The target is a CpXC domain-containing protein from Bacteroidota: MENHFICPHCRGHLKVGDYIIFKIRNQEREKGLLLLHPEIGNYTSIKHPQFTIREGERIDFFCPLCMQSLDAAMDENLVHVTMIDAEDKAHDIYFSRIAGEKSTYQVSEEGIRATGEHSYRYTYFKMTDDMIRYLKT

The starting design is a 63-residue minibinder: QKFIFDLKDEEIVGKILKDLLKQGYPLEIYEEIYDWAIENGFKKLAKKYGYNSPEFKELLKNR

In silico complex, binder last:
């Protein structure tokens, strides 16, 4: 079954070949391309070897189609994309834009699934579940 | 311009190039990946996905 990854702004398809493509910018403001593995929890990435990414660096992510920032609204260290699963259900996917950090969150009306060894670092999703319950009452 | 270098499989790069054209990506992104592939010695891509190739012309025409 194949998942589709789209930009939350322009809804352009981000999957090319077997990877998800992004326009990125490092802290030295150099621009490049980054390809990420589409499997949640697989942190394989591909970039030009001359494009510098340092451990712990916050990388800016942009949609390569509309060039809008993919920063998540709730956390300055997360990137946001939309995933449409094989059952045509939408999920909000959040992942870390901090180089070397392995944190991914899959959010739908069914709940929140956290993946990656650093996923404990973003307590927003734990607190957000409590707040959602409060607001519904 | 910066290019992507870690792709080791010429067939995988070809699928990326094909999808970039089919999905309407700016040609500068296509050029970025294509030029990297040629620099890395993926010469079969020049025949199939170069700017004078039938595949490139057909995909560009149908965008």
């Amino acid at each position: 079954m194949e998942n589709h990854f789209i930009c939350p702004h322009c809804r352009g398809h981000l999957k090319v070949g077997d990877y998800i493509i992004f326009k990125i910018r490092n802290q030295e403001r150099e621009k490049g391309l980054l390809l990420l593995h589409p499997e949640i929890g697989n942190y394989t990435s591909i970039k030009h070897p001359q494009f510098t990414i340092r451990e712990g660096e916050r990388i800016d992510f942009f949609c390569p189609l509309c060039m809008q920032s993919l920063d998540a609204a709730m956390d300055e260290n997360l990137v946001h994309v939309t995933m449409i699963d094989a059952e045509d259900k939408a999920h909000d996917i959040y992942f870390s834009r901090i180089a070397g950090e392995k944190s991914t969150y899959q959010v739908s009306e069914e709940g929140i699934r956290a993946t990656g060894e650093h996923s404990y670092r973003y307590t927003y999703f734990k607190m957000t579940d409590d707040m959602i319950r409060y607001l519904k009452t | 311009q910066k290019f992507i270098f870690d792709l080791k499989d010429e067939e995988i790069v070809g699928k990326i190039l094909k999808d970039l054209l089919k999905q309407g990506y700016p040609l500068e992104i296509y050029e970025e990946i294509y030029d990297w592939a040629i620099e890395n010695g993926f010469k079969k891509l020049a025949k199939k996905y170069g700017y004078n190739s039938p595949e490139f012309k057909e995909l560009l025409k149908n965008r």

The binder's opening loop lies against target I46 and P49. Its first helix covers target V16 and pairs with target D18, while binder Y25, in the next loop, nestles among target V16, I21, P64 and L65. The second helix rests mainly on target L33.

All structures and binding effects here are computed, not measured. Mutations always refer to the binder, and each design is made from and compared with the reference, the best design so far.

## Design 1

Is the binder predicted to be worse after K2E, I4D, L7I and Y25P? Yes, it is predicted to bind far worse. Binder Y25 hydrogen-bonds to the backbone of target H13 and fills a largely nonpolar patch. Proline lacks the hydroxyl and the reach, and touches only target L65. Binder E2 gains a salt bridge to target K102 as the pose shifts, but losing the tyrosine probably outweighs it.

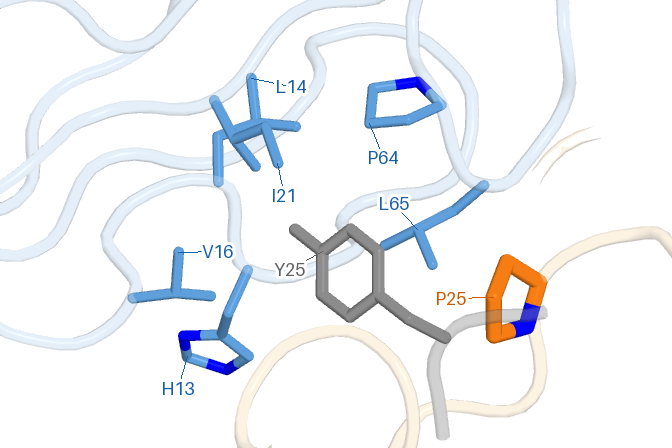
Y25P is shown near target H13, V16, I21, P64 and L65, with the old side chain gray, the new one orange and target residues blue. Here and below, any dashes link polar atoms that lie close in one sampled model; a bond that most other predictions lack is treated as absent in the text.

## Design 2

Do K2Q and K15R sacrifice predicted binding strength? No, it is roughly preserved. Neither side chain at binder position 2 holds a steady contact. On the first helix, arginine keeps the positive charge and the salt bridge to target D18. The starting design remains the reference.

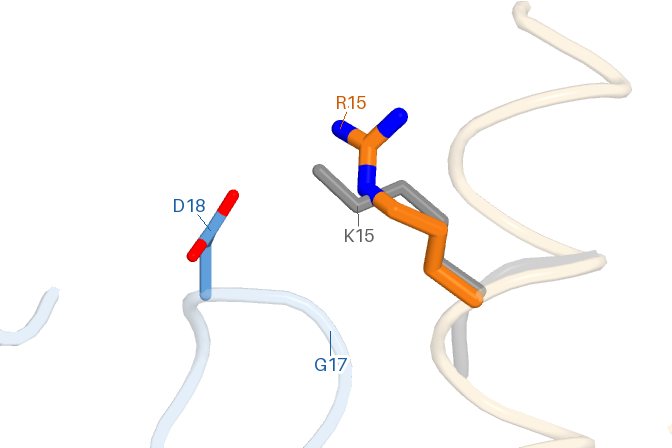
K15R is shown beside target G17 and D18.

## Design 3

Do K15R, Q23K, E32D and A46V make a better or a worse binder? A better one, by prediction, and it becomes the reference. Binder K23 keeps the glutamine's hydrogen bond to the backbone of target K15 and adds packing against target H13. The shorter binder D32 gives up a salt bridge to target K23, and binder V46 makes no steady contact.

The pose shifts, bringing binder F3 against target E30 and Q50 and into a backbone hydrogen bond with target L33. This seating of the opening loop may explain the gain, though no single mutation can be credited.

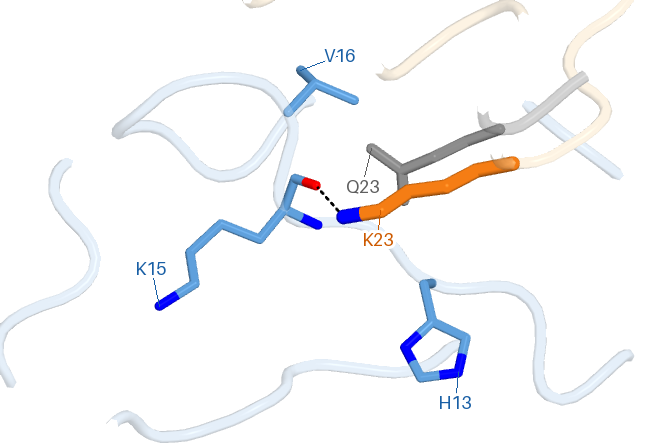
Q23K is shown with target H13, K15 and V16.

## Design 4

If the binder carried L7I, R15S, I16L and I33V, would its predicted binding get stronger? No, it would weaken greatly. Serine cannot form the salt bridge to target D18, binder I7 keeps target I46 but loses target Y19, and the smaller binder V33 only grazes target L33. Binder L16 adds a contact with target L35, apparently too little to compensate.

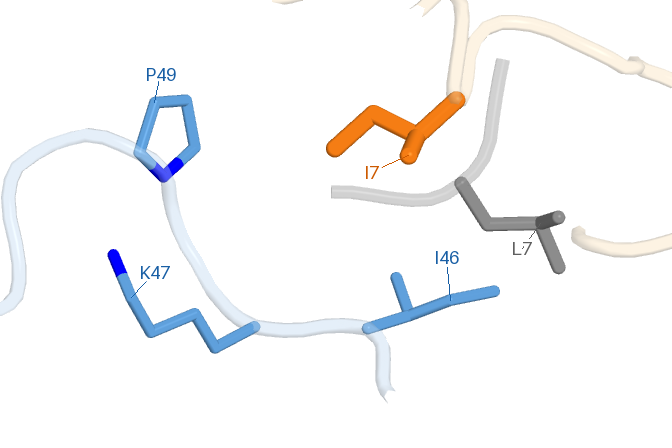
L7I is shown near target I46, K47 and P49, with the old binder laid onto the new pose.

## Design 5

What do F5P, D6N, I16L and D19N do to the modelled interaction? They loosen it severely, leaving no reliable pose to inspect. In the reference, binder F5 lies across target L33, L35, I46 and K47, and binder D6 bonds backbone to backbone with target K47. Proline removes the broad aromatic ring and constrains the chain beside that bond, a plausible cause among the four changes.

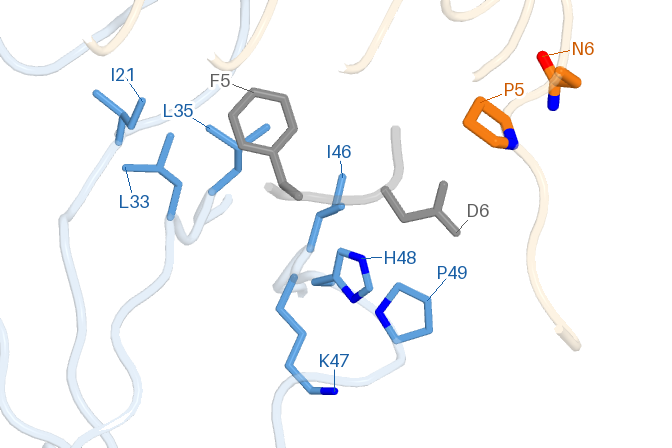
F5P and D6N are overlaid on the earlier pose near target L33, L35, I46, K47 and P49.

## Design 6

Is the binder expected to be worse after D6H and I29K? Yes, far worse, and its placement becomes uncertain. Binder I29, on the second helix, packs against target P64, and lysine would bring a charge to that nonpolar contact. Histidine might also disturb the loop where binder D6 meets target K47 and P49.

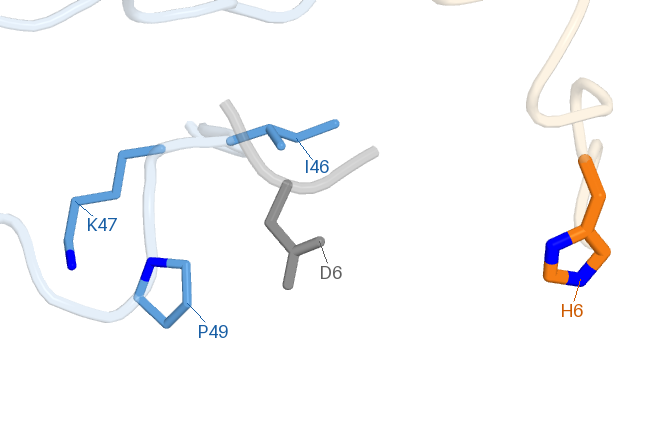
D6H is overlaid on the earlier pose near target I46, K47 and P49.

## Design 7

Do Q1M, L20V, Y25R and I33Y sacrifice computed binding strength? Yes, a great deal, and no dependable pose emerges. Arginine would put a flexible, charged chain in the tyrosine's nonpolar patch. Valine shortens the side chain against target V16, and binder Y33 adds bulk against target L33. Any of these could contribute, while binder Q1 has little contact to lose.

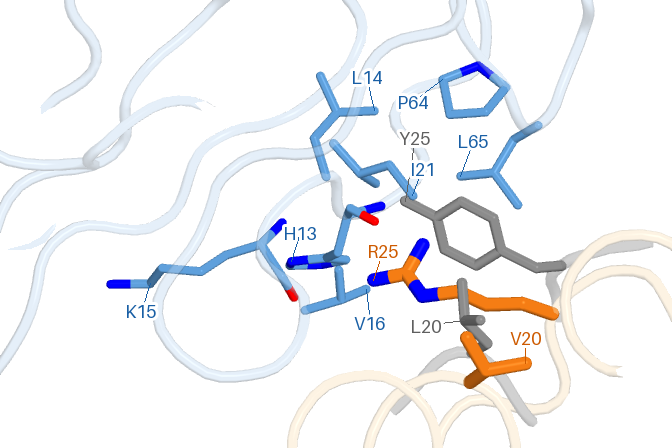
Y25R and L20V are overlaid on the earlier pose near target H13, V16, I21, P64 and L65.

## Design 8

Do Y25P and I33L turn this into a better or a worse binder? A much worse one is predicted, with no trustworthy placement. Leucine keeps a nonpolar side chain of the same size facing target L33. Proline removes both the ring and the hydroxyl that reaches target H13, making it the likelier cause, as in design 1.

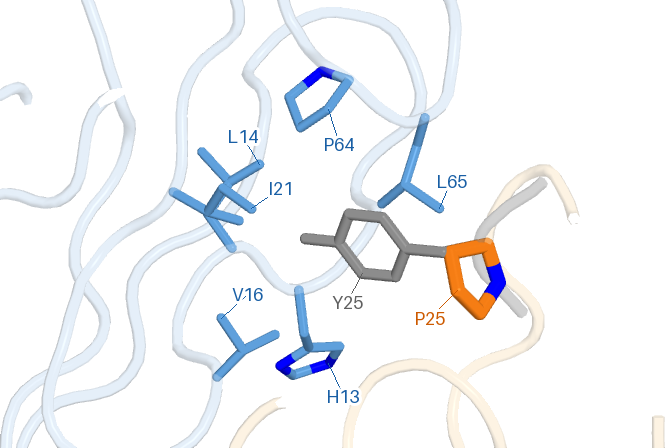
Y25P is overlaid on the earlier pose near target H13, V16, I21, P64 and L65.

## Design 9

With I4D, D6Y, L7V and I12L, would predicted binding get stronger? No, it would weaken. Charged binder D4 loses the isoleucine's packing on target L33, and binder Y6 lacks the backbone bond to target K47. Binder V7 moves to target P49, while binder L12 keeps contact with target Y19. In the shifted pose, binder F3 loses target E30, H48 and its bond to L33. New helix contacts seem not to repay this loosening of the loop.

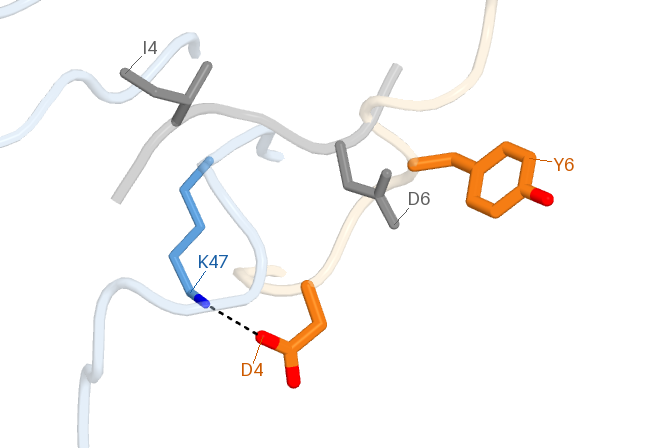
I4D and D6Y are shown near target K47, with the old binder laid onto the new pose.

## Design 10

What do F3Y and I16S do to the predicted interaction? They loosen it sharply, and the binder cannot be placed reliably. Binder F3 sits among target E30, H48, Q50 and F51, where an added hydroxyl may not fit. Small, polar serine would also take away nonpolar cover from target V16. The two effects cannot be separated.

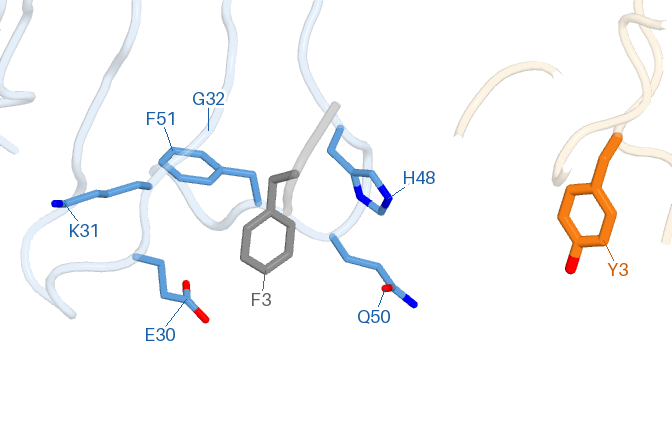
F3Y is overlaid on the earlier pose near target E30, H48, Q50 and F51.

## Design 11

Is the binder modelled as worse after D6E, L7F, L20M and I29G? Yes, far worse, without a credible pose. Glycine removes the side chain that meets target P64 and tends to destabilize helices. Phenylalanine may crowd the place binder L7 occupies against target Y19 and I46. The other two mutations keep their chemistry but change their reach.

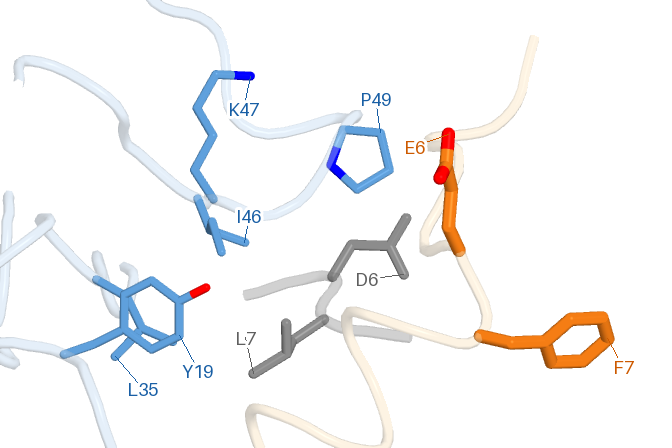
D6E and L7F are overlaid on the earlier pose near target Y19, I46, K47 and P49.

## Design 12

Do R15L, D19N, Y25W and P26I sacrifice expected binding strength? Yes, heavily, and the pose is unresolved. Leucine cannot pair with target D18. Tryptophan is aromatic, but larger than tyrosine and without its hydroxyl, so it may suit the patch by target H13 poorly. Replacing binder P26 could also relax the loop that touches target L65.

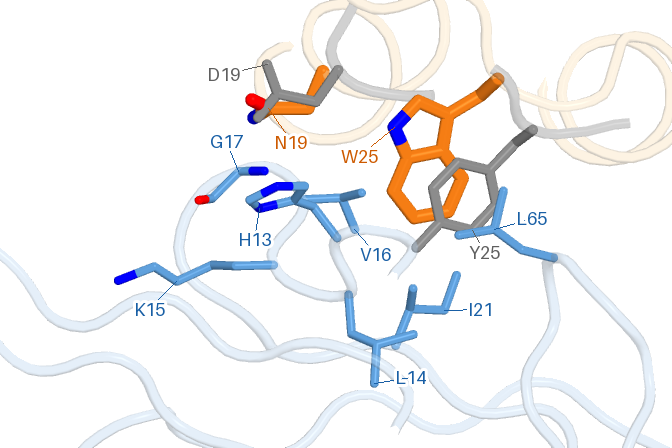
Y25W and D19N are overlaid on the earlier pose near target H13, V16, G17, I21 and L65.

## Design 13

Do F3G, I12V, K23M and Y25L give a better or a worse binder? A far worse one, by prediction, with no convincing pose. Two aromatic anchors go at once: glycine leaves nothing to pack against target H48 and F51, and leucine offers no hydroxyl to target H13. These probably matter more than trimming the side chain by target Y19 or removing the lysine's charge.

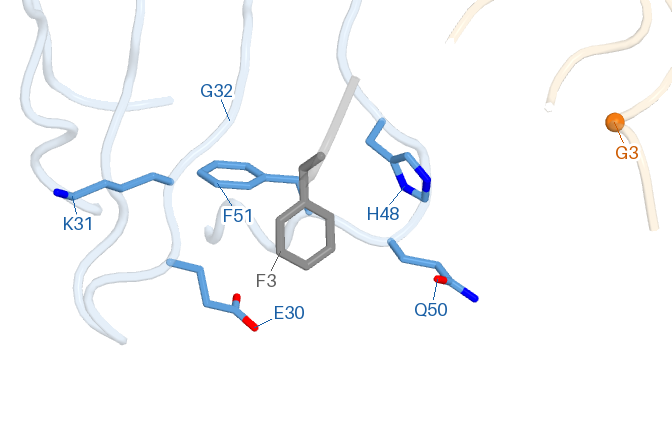
F3G is overlaid on the earlier pose near target E30, H48, Q50 and F51.

## Design 14

If the binder carried I16W and G24E, would modelled binding get stronger? No, it would weaken greatly, with no reliable placement. Tryptophan may be too bulky where binder I16 meets target V16. Binder G24 only brushes target L65, but glycine permits backbone turns that glutamate resists, so the loop carrying binder Y25 could also suffer.

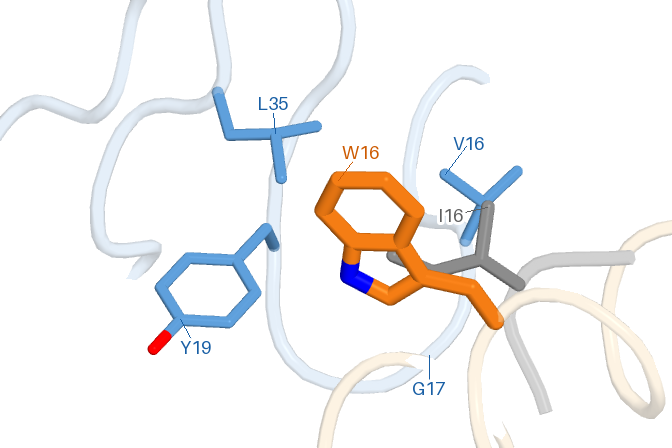
I16W is overlaid on the earlier pose near target V16, G17, Y19 and L35.

## Design 15

What do K2Q and W36Y do to the computed interaction? They tighten it, and this design becomes the reference. Binder Q2 packs against target G32 and L33, where lysine has no steady contact. Binder F3 adds a backbone hydrogen bond to target K31, though binder L7 loses target Y19.

K2Q brings no evident gain in design 2, so it may depend on the loop placement reached in design 3. Neither side chain at binder position 36 holds a steady contact here, but an indirect effect remains possible.

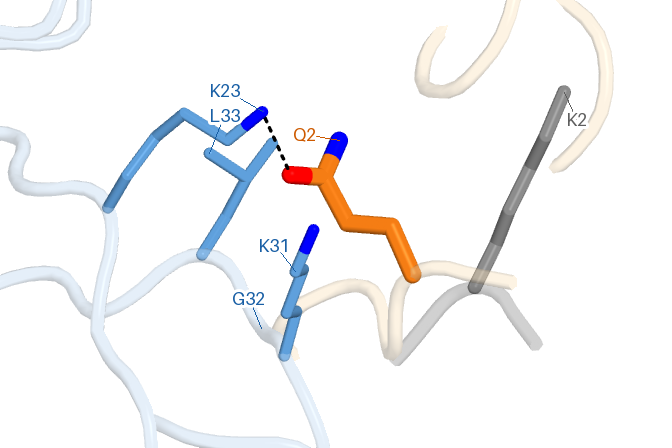
K2Q is shown with target K23, K31, G32 and L33.

## Design 16

Is the binder predicted to be worse after R15E and D19N? Yes, far worse. Glutamate loses the salt bridge and brings a negative charge near target D18. Binder N19 retains the packing on target V16 and the hydrogen bond to the backbone of target G17, which points to the charge reversal. Still, every design containing D19N fares badly, so it cannot be cleared.

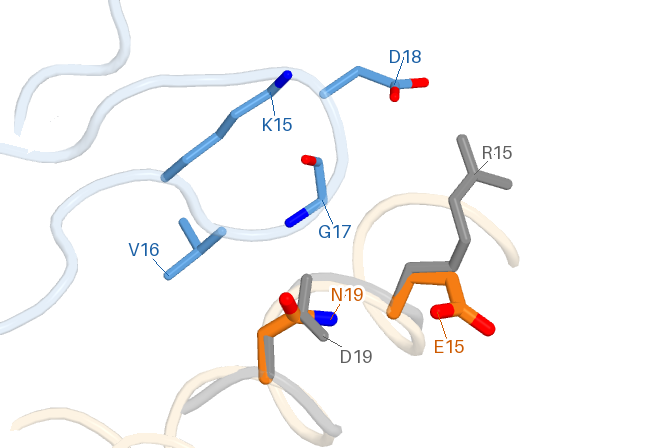
D19N and R15E are shown with target K15, V16, G17 and D18.

## What the target wants

Design 15 is the best overall, predicted to bind far better than the start and with a confidently modelled interface. It carries K15R, Q23K, E32D and A46V from design 3, plus K2Q and W36Y: QQFIFDLKDEEIVGRILKDLLKKGYPLEIYEDIYDYAIENGFKKLVKKYGYNSPEFKELLKNR

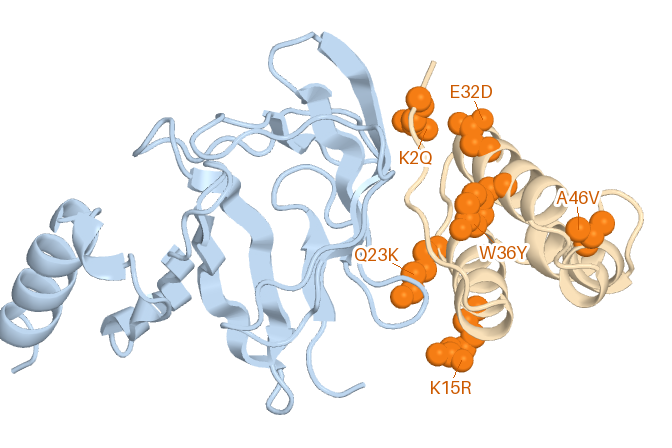
The final complex shows the target in pale blue and the binder in pale orange, with side chains that differ from the start as orange spheres.

The predictions favor an opening loop lying closely along the target. Binder F3 and D6 supply backbone hydrogen bonds to target K31, L33 and K47. The rings of binder F3 and F5 provide broad packing, supported by binder Q2, I4 and L7.

On the first helix, they favor a positive residue at binder position 15 facing target D18, with binder I16 and D19 over target V16 and binder K23 by target H13. Beyond it, they favor tyrosine at binder position 25, combining nonpolar packing with a backbone hydrogen bond to the target. Nonpolar binder P26, I29 and I33 cover target L65, P64 and L33, respectively.

Because the mutations come in groups, these preferences are inferences. The predictions argue against replacing the aromatic anchors, removing the positive charge opposite target D18, putting charges on nonpolar contacts, or reshaping binder I16 and the opening loop from position 3 to 7.